# Editing a minibinder for a DNA polymerase III epsilon subunit-like protein

The target is a DNA polymerase III epsilon subunit-like protein from the Bacteroidota/Chlorobiota group.

Target: MTWTDRPLRTAPLVFFDLETTALRPDRGGRICEMAVVDQNGIRFDWCSDAASPRDDAVSRQLPTLVGHLESGIVVGHNLQFDFRFLTYEAERLALNGLDLRFVDTLGLARSLLDVPDTYQLEALLSHFDAVPRKTLHTAAGDALATRTLFWHLVEHDSLQTLSDAHVQRLQWGL

Starting binder: MKLSKKQRLKFYLFMIEFFLSLVRNAKSRSDSRDDFTVKFNIEKGKLHFSLFSEDGELIFSLRFI

Folding the sequences together gives this model.
């Protein structure tokens, strides 16, 4: 028995979002914001200088971010996007490999719901009548919104354990 | 909790799309465009995806735990 039997209510969940300058890291996109939120609120929040030209800002922050993510179970929305940026930057910076345990709220929502339009974060929150009064398009704001969505999904289907939430493991470069 | 057969299929399709997105990212960093090997298997009834280099080294894996 491993992490999969652990109750969701006691699991070390960390809600995560990145903001980037473009959609693809291999086409010049760079991480410009990072956020990690837990049950107590914002645990880690970083926003680049608008003029930070190349670089060493992400390199200084990435090890700290990875430490937060590896400390728990990562919860995020459409995490293939974020993980493309994380793995791209980790390789570019010659950092250690990644070993992440995670739940993707997009995948979870697709499995649990039949919504009419889209599985974008704000649309899913609207489905639960839970859109924040101030829409924040920052990494911290979206991480907090993902935490809200996650618990709505958990309650919608009465999920109990990490296994119920389809917890997965990504091992990259190890 | 029990997922229906339809719900499980929807999640498996999501995992395939997720995996392929990461494969594209890995291939965009490589000089060898035709050298990657993809492996799918089922371990204890759960999906396991892996990407290997032409040398047979694991680049990454994605799986249920």
């Amino acid at each position: 028995m491993t992490w999969t039997d652990r109750p969701l209510r006691t699991a070390p969940l960390v809600f995560f979002d990145l903001e980037t300058t473009a959609l693809r890291p291999d086409r010049g996109g760079r991480i410009c914001e990072m956020a990690v939120v837990d049950q107590n609120g914002i645990r880690f929040d970083w926003c680049s200088d608008a003029a930070s030209p190349r670089d060493d800002a992400v390199s200084r922050q990435l090890p700290t971010l990875v430490g937060h993510l590896e400390s728990g179970i990562v919860v995020g929305h459409n995490l293939q996007f974020d993980f493309r940026f994380l793995t791209y930057e980790a390789e570019r910076l010659a950092l250690n490999g990644l070993d992440l345990r995670f739940v993707d709220t997009l995948g979870l929502a697709r499995s649990l719901l039949d919504v009419p339009d889209t599985y974008q974060l704000e649309a899913l929150l609207s489905h639960f009548d839970a859109v924040p009064r101030k829409t924040l398009h920052t990494a911290a704001g979206d991480a907090l919104a993902t935490r809200t969505l996650f618990w709505h999904l958990v309650e919608h289907d009465s999920l109990q354990t990490l296994s119920d939430a389809h917890v997965q493991r990504l091992q990259w470069g190890l | 909790m029990k997922l229906s057969k339809k719900q499980r299929l929807k999640f498996y399709l999501f995992m395939i799309e997720f995996f392929l997105s990461l494969v594209r990212n890995a291939k965009s960093r490589s000089d060898s465009r035709d050298d990657f090997t993809v492996k799918f298997n089922i371990e204890k009834g759960k999906l396991h995806f892996s990407l290997f280099s032409e040398d047979g080294e694991l680049i990454f894996s994605l799986r249920f735990i």

All structures and effects on binding here are computed, not measured.

## Leu22Arg and Phe64Leu

Would these edits make the starting binder better?

Result: Probably not; it looks far worse. The binder's helical Leu22 normally nestles against target Phe83, Arg84, Leu170 and Trp172, and its strand residue Phe64 meets target His166. The variant cannot be placed reliably, but arginine plausibly suits neither greasy neighbors nor a positive one. The start remains the current lead.

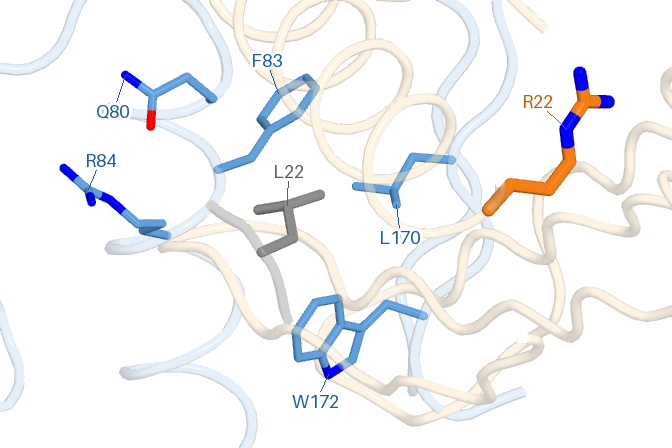
Leu22Arg overlaid on the earlier pose, with the old side chain gray, the new orange, and target residues including Phe83 and Arg84 blue. Dashes in these pictures mark polar contacts in a single prediction; the text counts only contacts that most of the models share.

## Phe18Tyr and Leu22Thr

Does this pair leave affinity intact?

Result: No, predicted affinity drops sharply. The binder's helical Phe18 sits among target Leu79, Gln80, Phe83 and Phe102. No dependable pose emerges, perhaps because both edits bring hydroxyls into largely nonpolar sites.

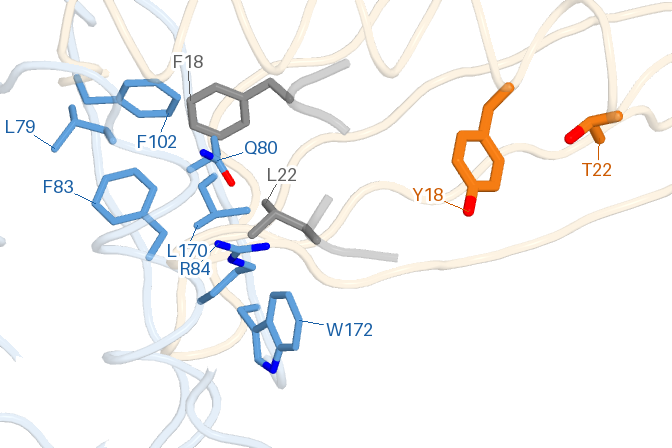
Phe18Tyr and Leu22Thr overlaid on the earlier pose, with target Phe83, Phe102 and Leu170.

## Phe14Leu, Leu22Ala and Arg63Phe

Is this variant a gain or a loss?

Result: Seemingly a large loss. On the binder's helix, Phe14 covers target Asp104, Leu106 and Gly107, whereas leucine only grazes Gly107 and Arg110. Binder Ala22 loses steady contact, while Phe63 keeps the strand's backbone bond to target Arg169. The shrunken helix residues are the likelier cause.

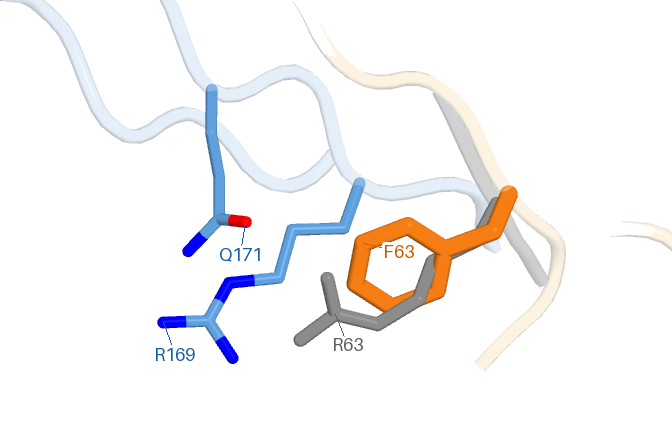
Arg63Phe with target Arg169 and Gln171.

## Phe18Tyr, Ile59Val and Leu62Lys

Would these edits be a step backward?

Result: Yes, predicted binding worsens greatly, leaving no trustworthy pose. In the current lead's strand, Ile59 pairs backbones with target Gly173, and Leu62 joins Phe18 against target Phe102. Burying a charge and a hydroxyl there may be costly.

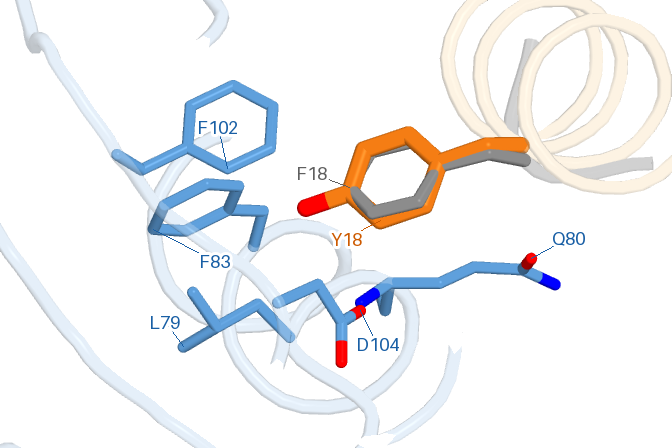
Phe18Tyr with target Leu79, Phe83 and Phe102.

## Phe18Val and Phe60Tyr

Which direction does binding move with this pair?

Result: Steeply downward, in the prediction. Binder Val18 retains only target Gln80, losing its hydrophobic partners. On the binder's strand, Tyr60 keeps target Trp172 but trades Leu170 for a hydrogen bond to Thr87, apparently too little compensation.

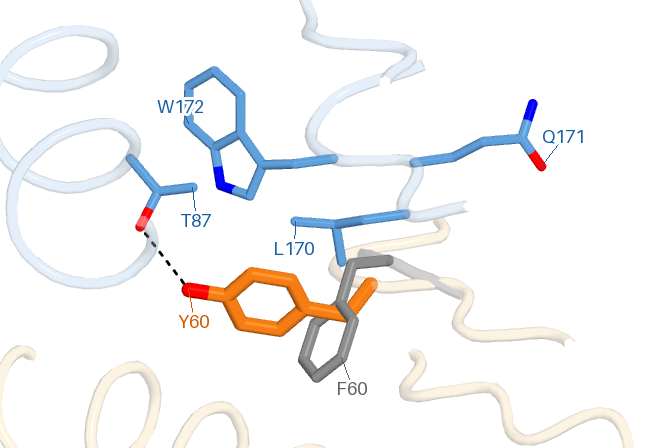
Phe60Tyr with target Thr87, Leu170 and Trp172.

## Ser61Lys and Arg63Tyr

Would these edits improve the binder?

Result: Probably not; it looks about unchanged, so neither is kept. Both strand positions retain their backbone bonds to target Gln171 and Arg169, which may explain the tolerance. Binder Tyr63 replaces a like-charge encounter with target Arg169 by a hydrogen bond, without evident net benefit.

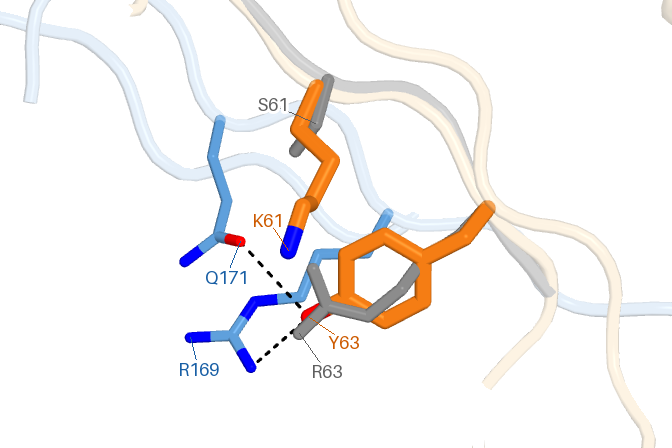
Ser61Lys and Arg63Tyr with target Arg169 and Gln171.

## Asn25His and Ala26Gln

Does affinity survive these edits?

Result: No, it is predicted to fall heavily. On the current lead's helix, Asn25 hydrogen-bonds to target Thr87 and the Arg84 backbone, while Ala26 touches target Trp172. Larger side chains may crowd this spot, though the variant's placement is too uncertain to tell.

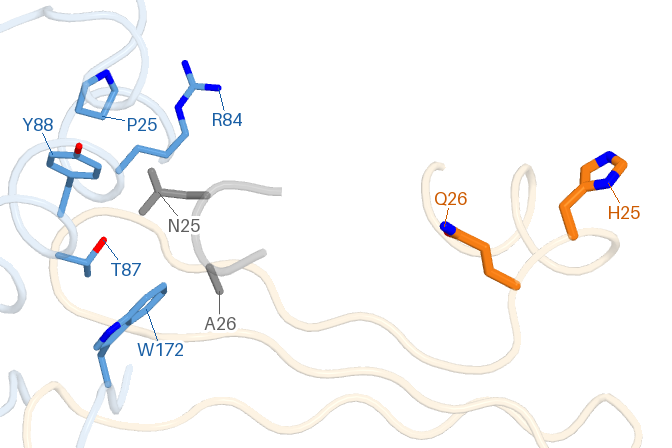
Asn25His and Ala26Gln overlaid on the earlier pose, with target Arg84, Thr87 and Trp172.

## Phe14Ile and Ser28Ala

Would you call this pair a gain or a loss?

Result: Seemingly a loss. Binder Ile14 touches target Gly107 and Arg110 but gives up Asp104 and Leu106. Farther along the helix, Ala28 preserves serine's contact with target Asp26, so suspicion falls on the missing flat ring.

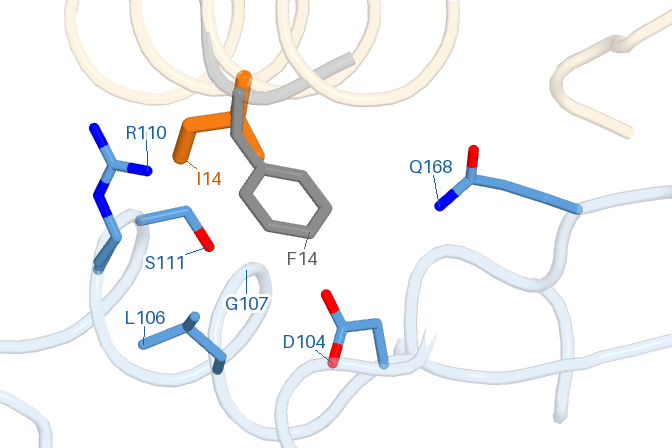
Phe14Ile with target Asp104, Leu106, Gly107 and Arg110.

## Arg24Glu, Ser61Lys and Phe64Asn

Would this variant set the binder back?

Result: Yes, modelled binding is far worse, with no reliable pose. Glu24 on the binder's helix should relieve repulsion from target Arg84, and Ser61Lys appears in an earlier neutral variant. Removing the ring that meets target His166 is therefore a plausible, unproven cause.

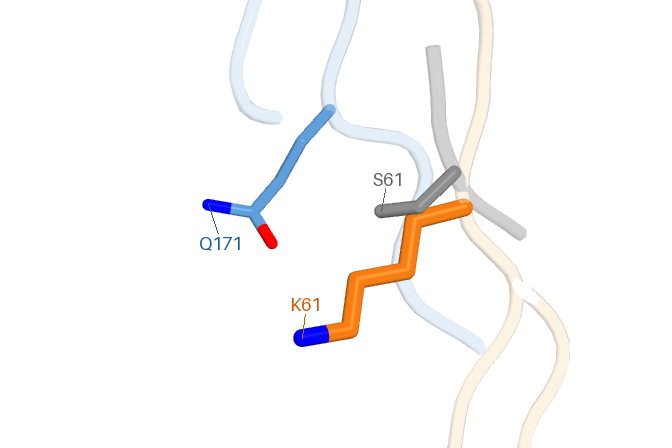
Ser61Lys overlaid on the earlier pose, with target Gln171.

## Phe60Tyr and Leu62His

Which way does binding go with these edits?

Result: Far downward, as computed. The pose shifts: binder Tyr60 keeps target Trp172 but loses Leu170, and binder His62 leaves target Phe102 to hydrogen-bond with Gln168. Polar groups seem poor substitutes on this greasy strand face.

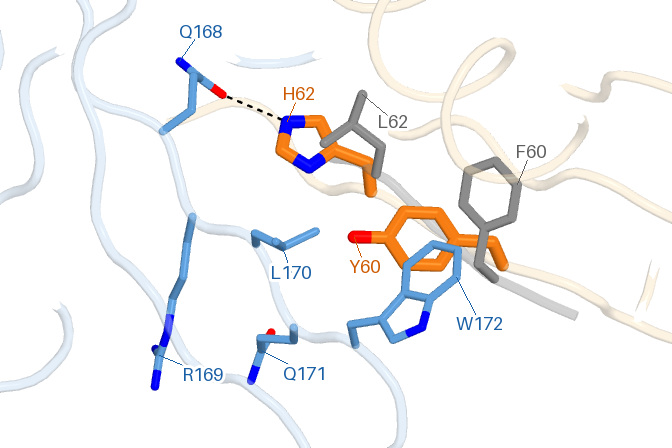
Phe60Tyr and Leu62His with target Gln168, Leu170 and Trp172, the old binder overlaid on the new pose.

## Phe18Arg, Ala26Tyr and Phe60Leu

Would this trio make a better binder?

Result: Probably not; it looks much worse. Binder Arg18 forms a salt bridge with target Asp104 but abandons Leu79 and Phe83. Binder Tyr26 loses target Trp172, while Leu60 keeps its predecessor's partners. The new charge pair apparently cannot replace the lost hydrophobic contact.

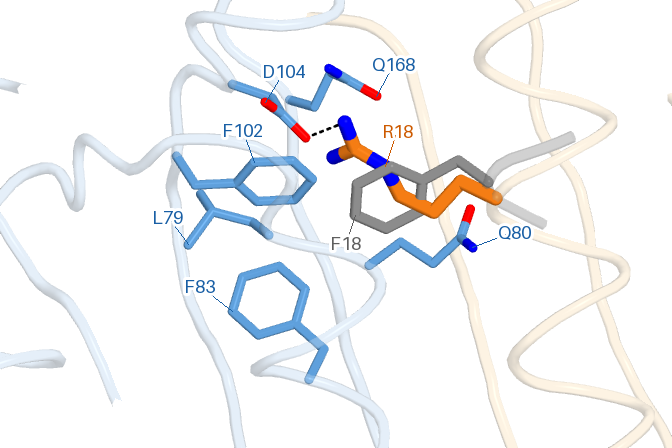
Phe18Arg with target Leu79, Phe83 and Asp104.

## Asn25Gln, Arg29Met and Ile65Leu

Do these edits leave affinity where it is?

Result: No, predicted affinity actually increases, and this variant becomes the current lead. Binder Gln25 keeps the bond to target Arg84's backbone and reaches Trp172. The binder's helical Met29 lies against target Tyr88 and Glu91, giving up arginine's salt bridge. Its terminal Leu65 exchanges target Thr4 and Arg101 for Trp3. Added contact with aromatic rings may help, even as binder Leu22 loses target Phe83 and Arg84, but no single edit can be credited.

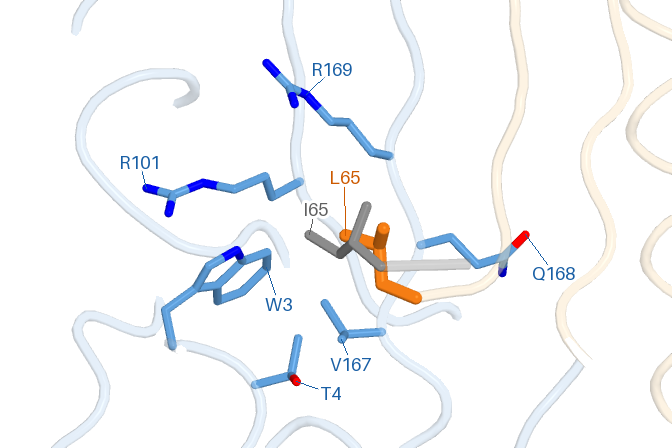
Ile65Leu with target Trp3, Thr4 and Val167.

## Glu17Trp, Met29Phe and Leu65Thr

Is this combination a gain or a loss?

Result: Seemingly a heavy loss, without a credible pose. The binder's helix gives up Glu17's salt bridge to target Arg110 and adds bulk beside target Tyr88, while its terminus offers target Trp3 less nonpolar surface. Any of these could matter.

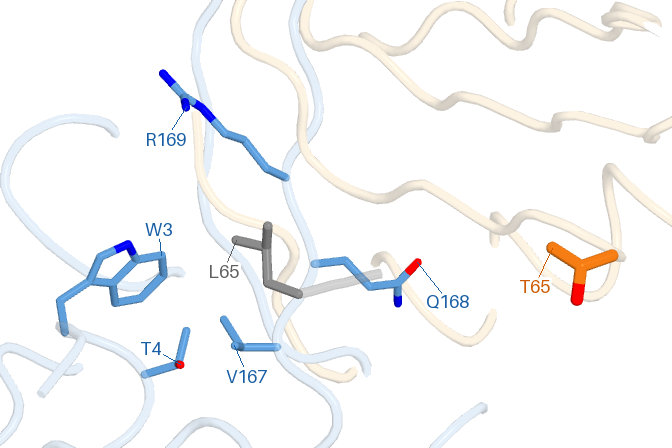
Leu65Thr overlaid on the earlier pose, with target Trp3 and Val167.

## Lys6Arg, Phe18Gln and Leu22Lys

Would this trio be a step backward?

Result: Yes, predicted binding worsens greatly. Binder Gln18 and Lys22 replace hydrophobic contacts with hydrogen bonds to target Gln168 and the Phe83 backbone, respectively, probably a poor exchange. Binder position 6, early in the helix, loses only a glancing touch on target Asp114.

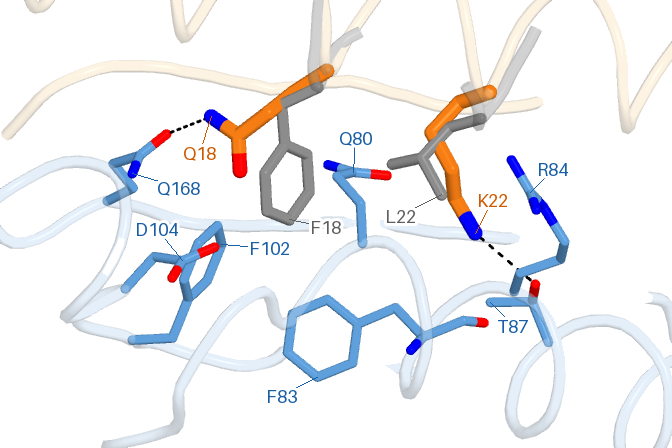
Phe18Gln and Leu22Lys with target Phe83, Phe102 and Gln168.

## Leu3Tyr and Leu13Glu

Which direction does binding take with this pair?

Result: Upward, by prediction, making this the current lead. In the binder's opening loop, Leu3 touches only target His166. Tyrosine also reaches target Leu112 and Asp164, hydrogen-bonding to His166 and the Asp164 backbone. The binder's helical Glu13 brushes the oppositely charged target Arg110, where leucine has no steady contact. Tyrosine's ring and hydroxyl look the likelier contributors, though the edits are not tested separately.

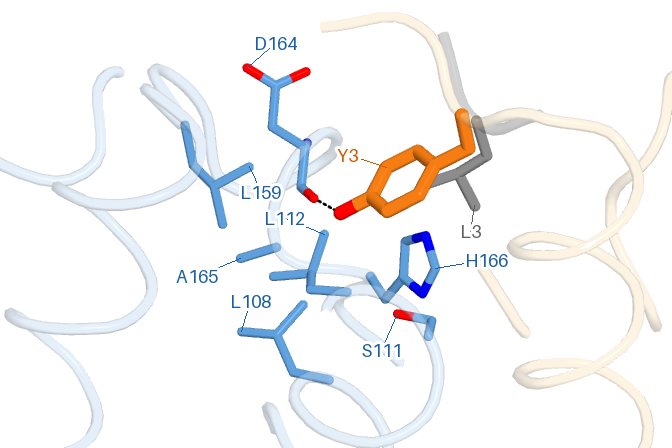
Leu3Tyr with target Leu112, Asp164 and His166.

## Lys10Arg, Ser28Glu and Arg63Glu

Would these edits make the binder better?

Result: Probably not; it looks about the same, and the current lead stands. The binder's helical Arg10 adds a hydrogen bond to the backbone of target Arg110, which lysine already touches. Binder Glu28 gains a salt bridge to target Arg24 but sits near the negative target Asp26. Binder Glu63 keeps its backbone bond and removes a like charge beside target Arg169, while binder Leu65 loses some packing. These effects may cancel.

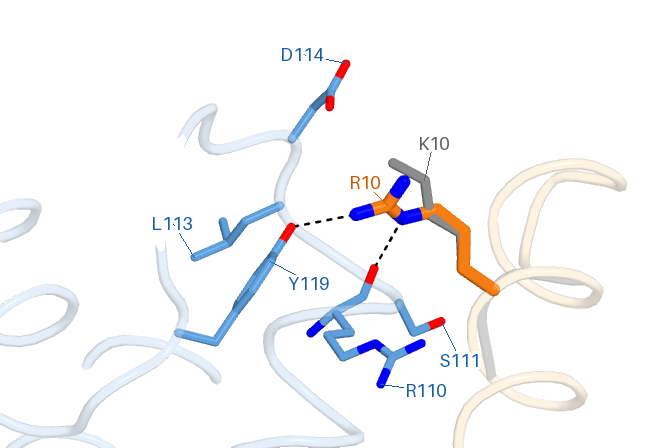
Lys10Arg with target Arg110 and Ser111.

## What the target wants

The best design by prediction carries Leu3Tyr, Leu13Glu, Asn25Gln, Arg29Met and Ile65Leu.

Final binder: MKYSKKQRLKFYEFMIEFFLSLVRQAKSMSDSRDDFTVKFNIEKGKLHFSLFSEDGELIFSLRFL

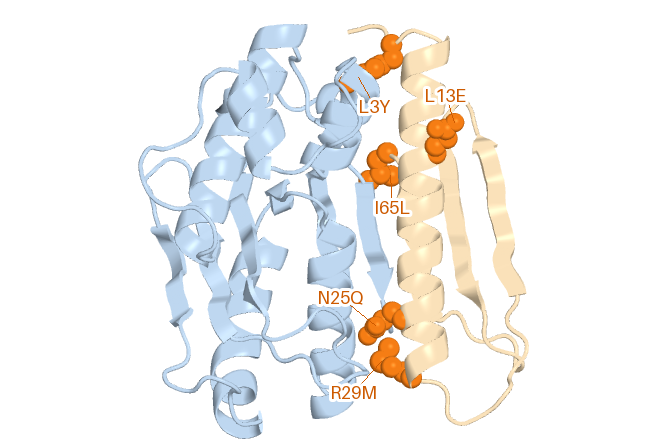
The final complex, with the target pale blue, the binder pale orange, and side chains that differ from the start as orange spheres.

The predictions favor a hydrophobic center built from a binder helix and strand: Phe14 over target Gly107, Phe18 among target Leu79, Phe83 and Phe102, and Leu22, Phe60 and Leu62 against the target's Leu170, Trp172 and Phe102 patch. Binder Phe11 and Phe64 meet target His166. Backbone bonds from binder positions 59, 61, 63 and 65 run along the target from Gly173 to Val167, with some side-chain freedom at 61 and 63.

Around that center, the favored binder combines a hydrogen-bonding aromatic at 3, glutamine at 25, and nonpolar methionine and leucine at 29 and 65, while retaining Glu17's salt bridge and a small Ala26. Although the edits all come in groups, the predictions consistently disfavor variants that shrink positions 14, 18 or 22, enlarge 26, or put polar groups at 18, 22, 60 or 62.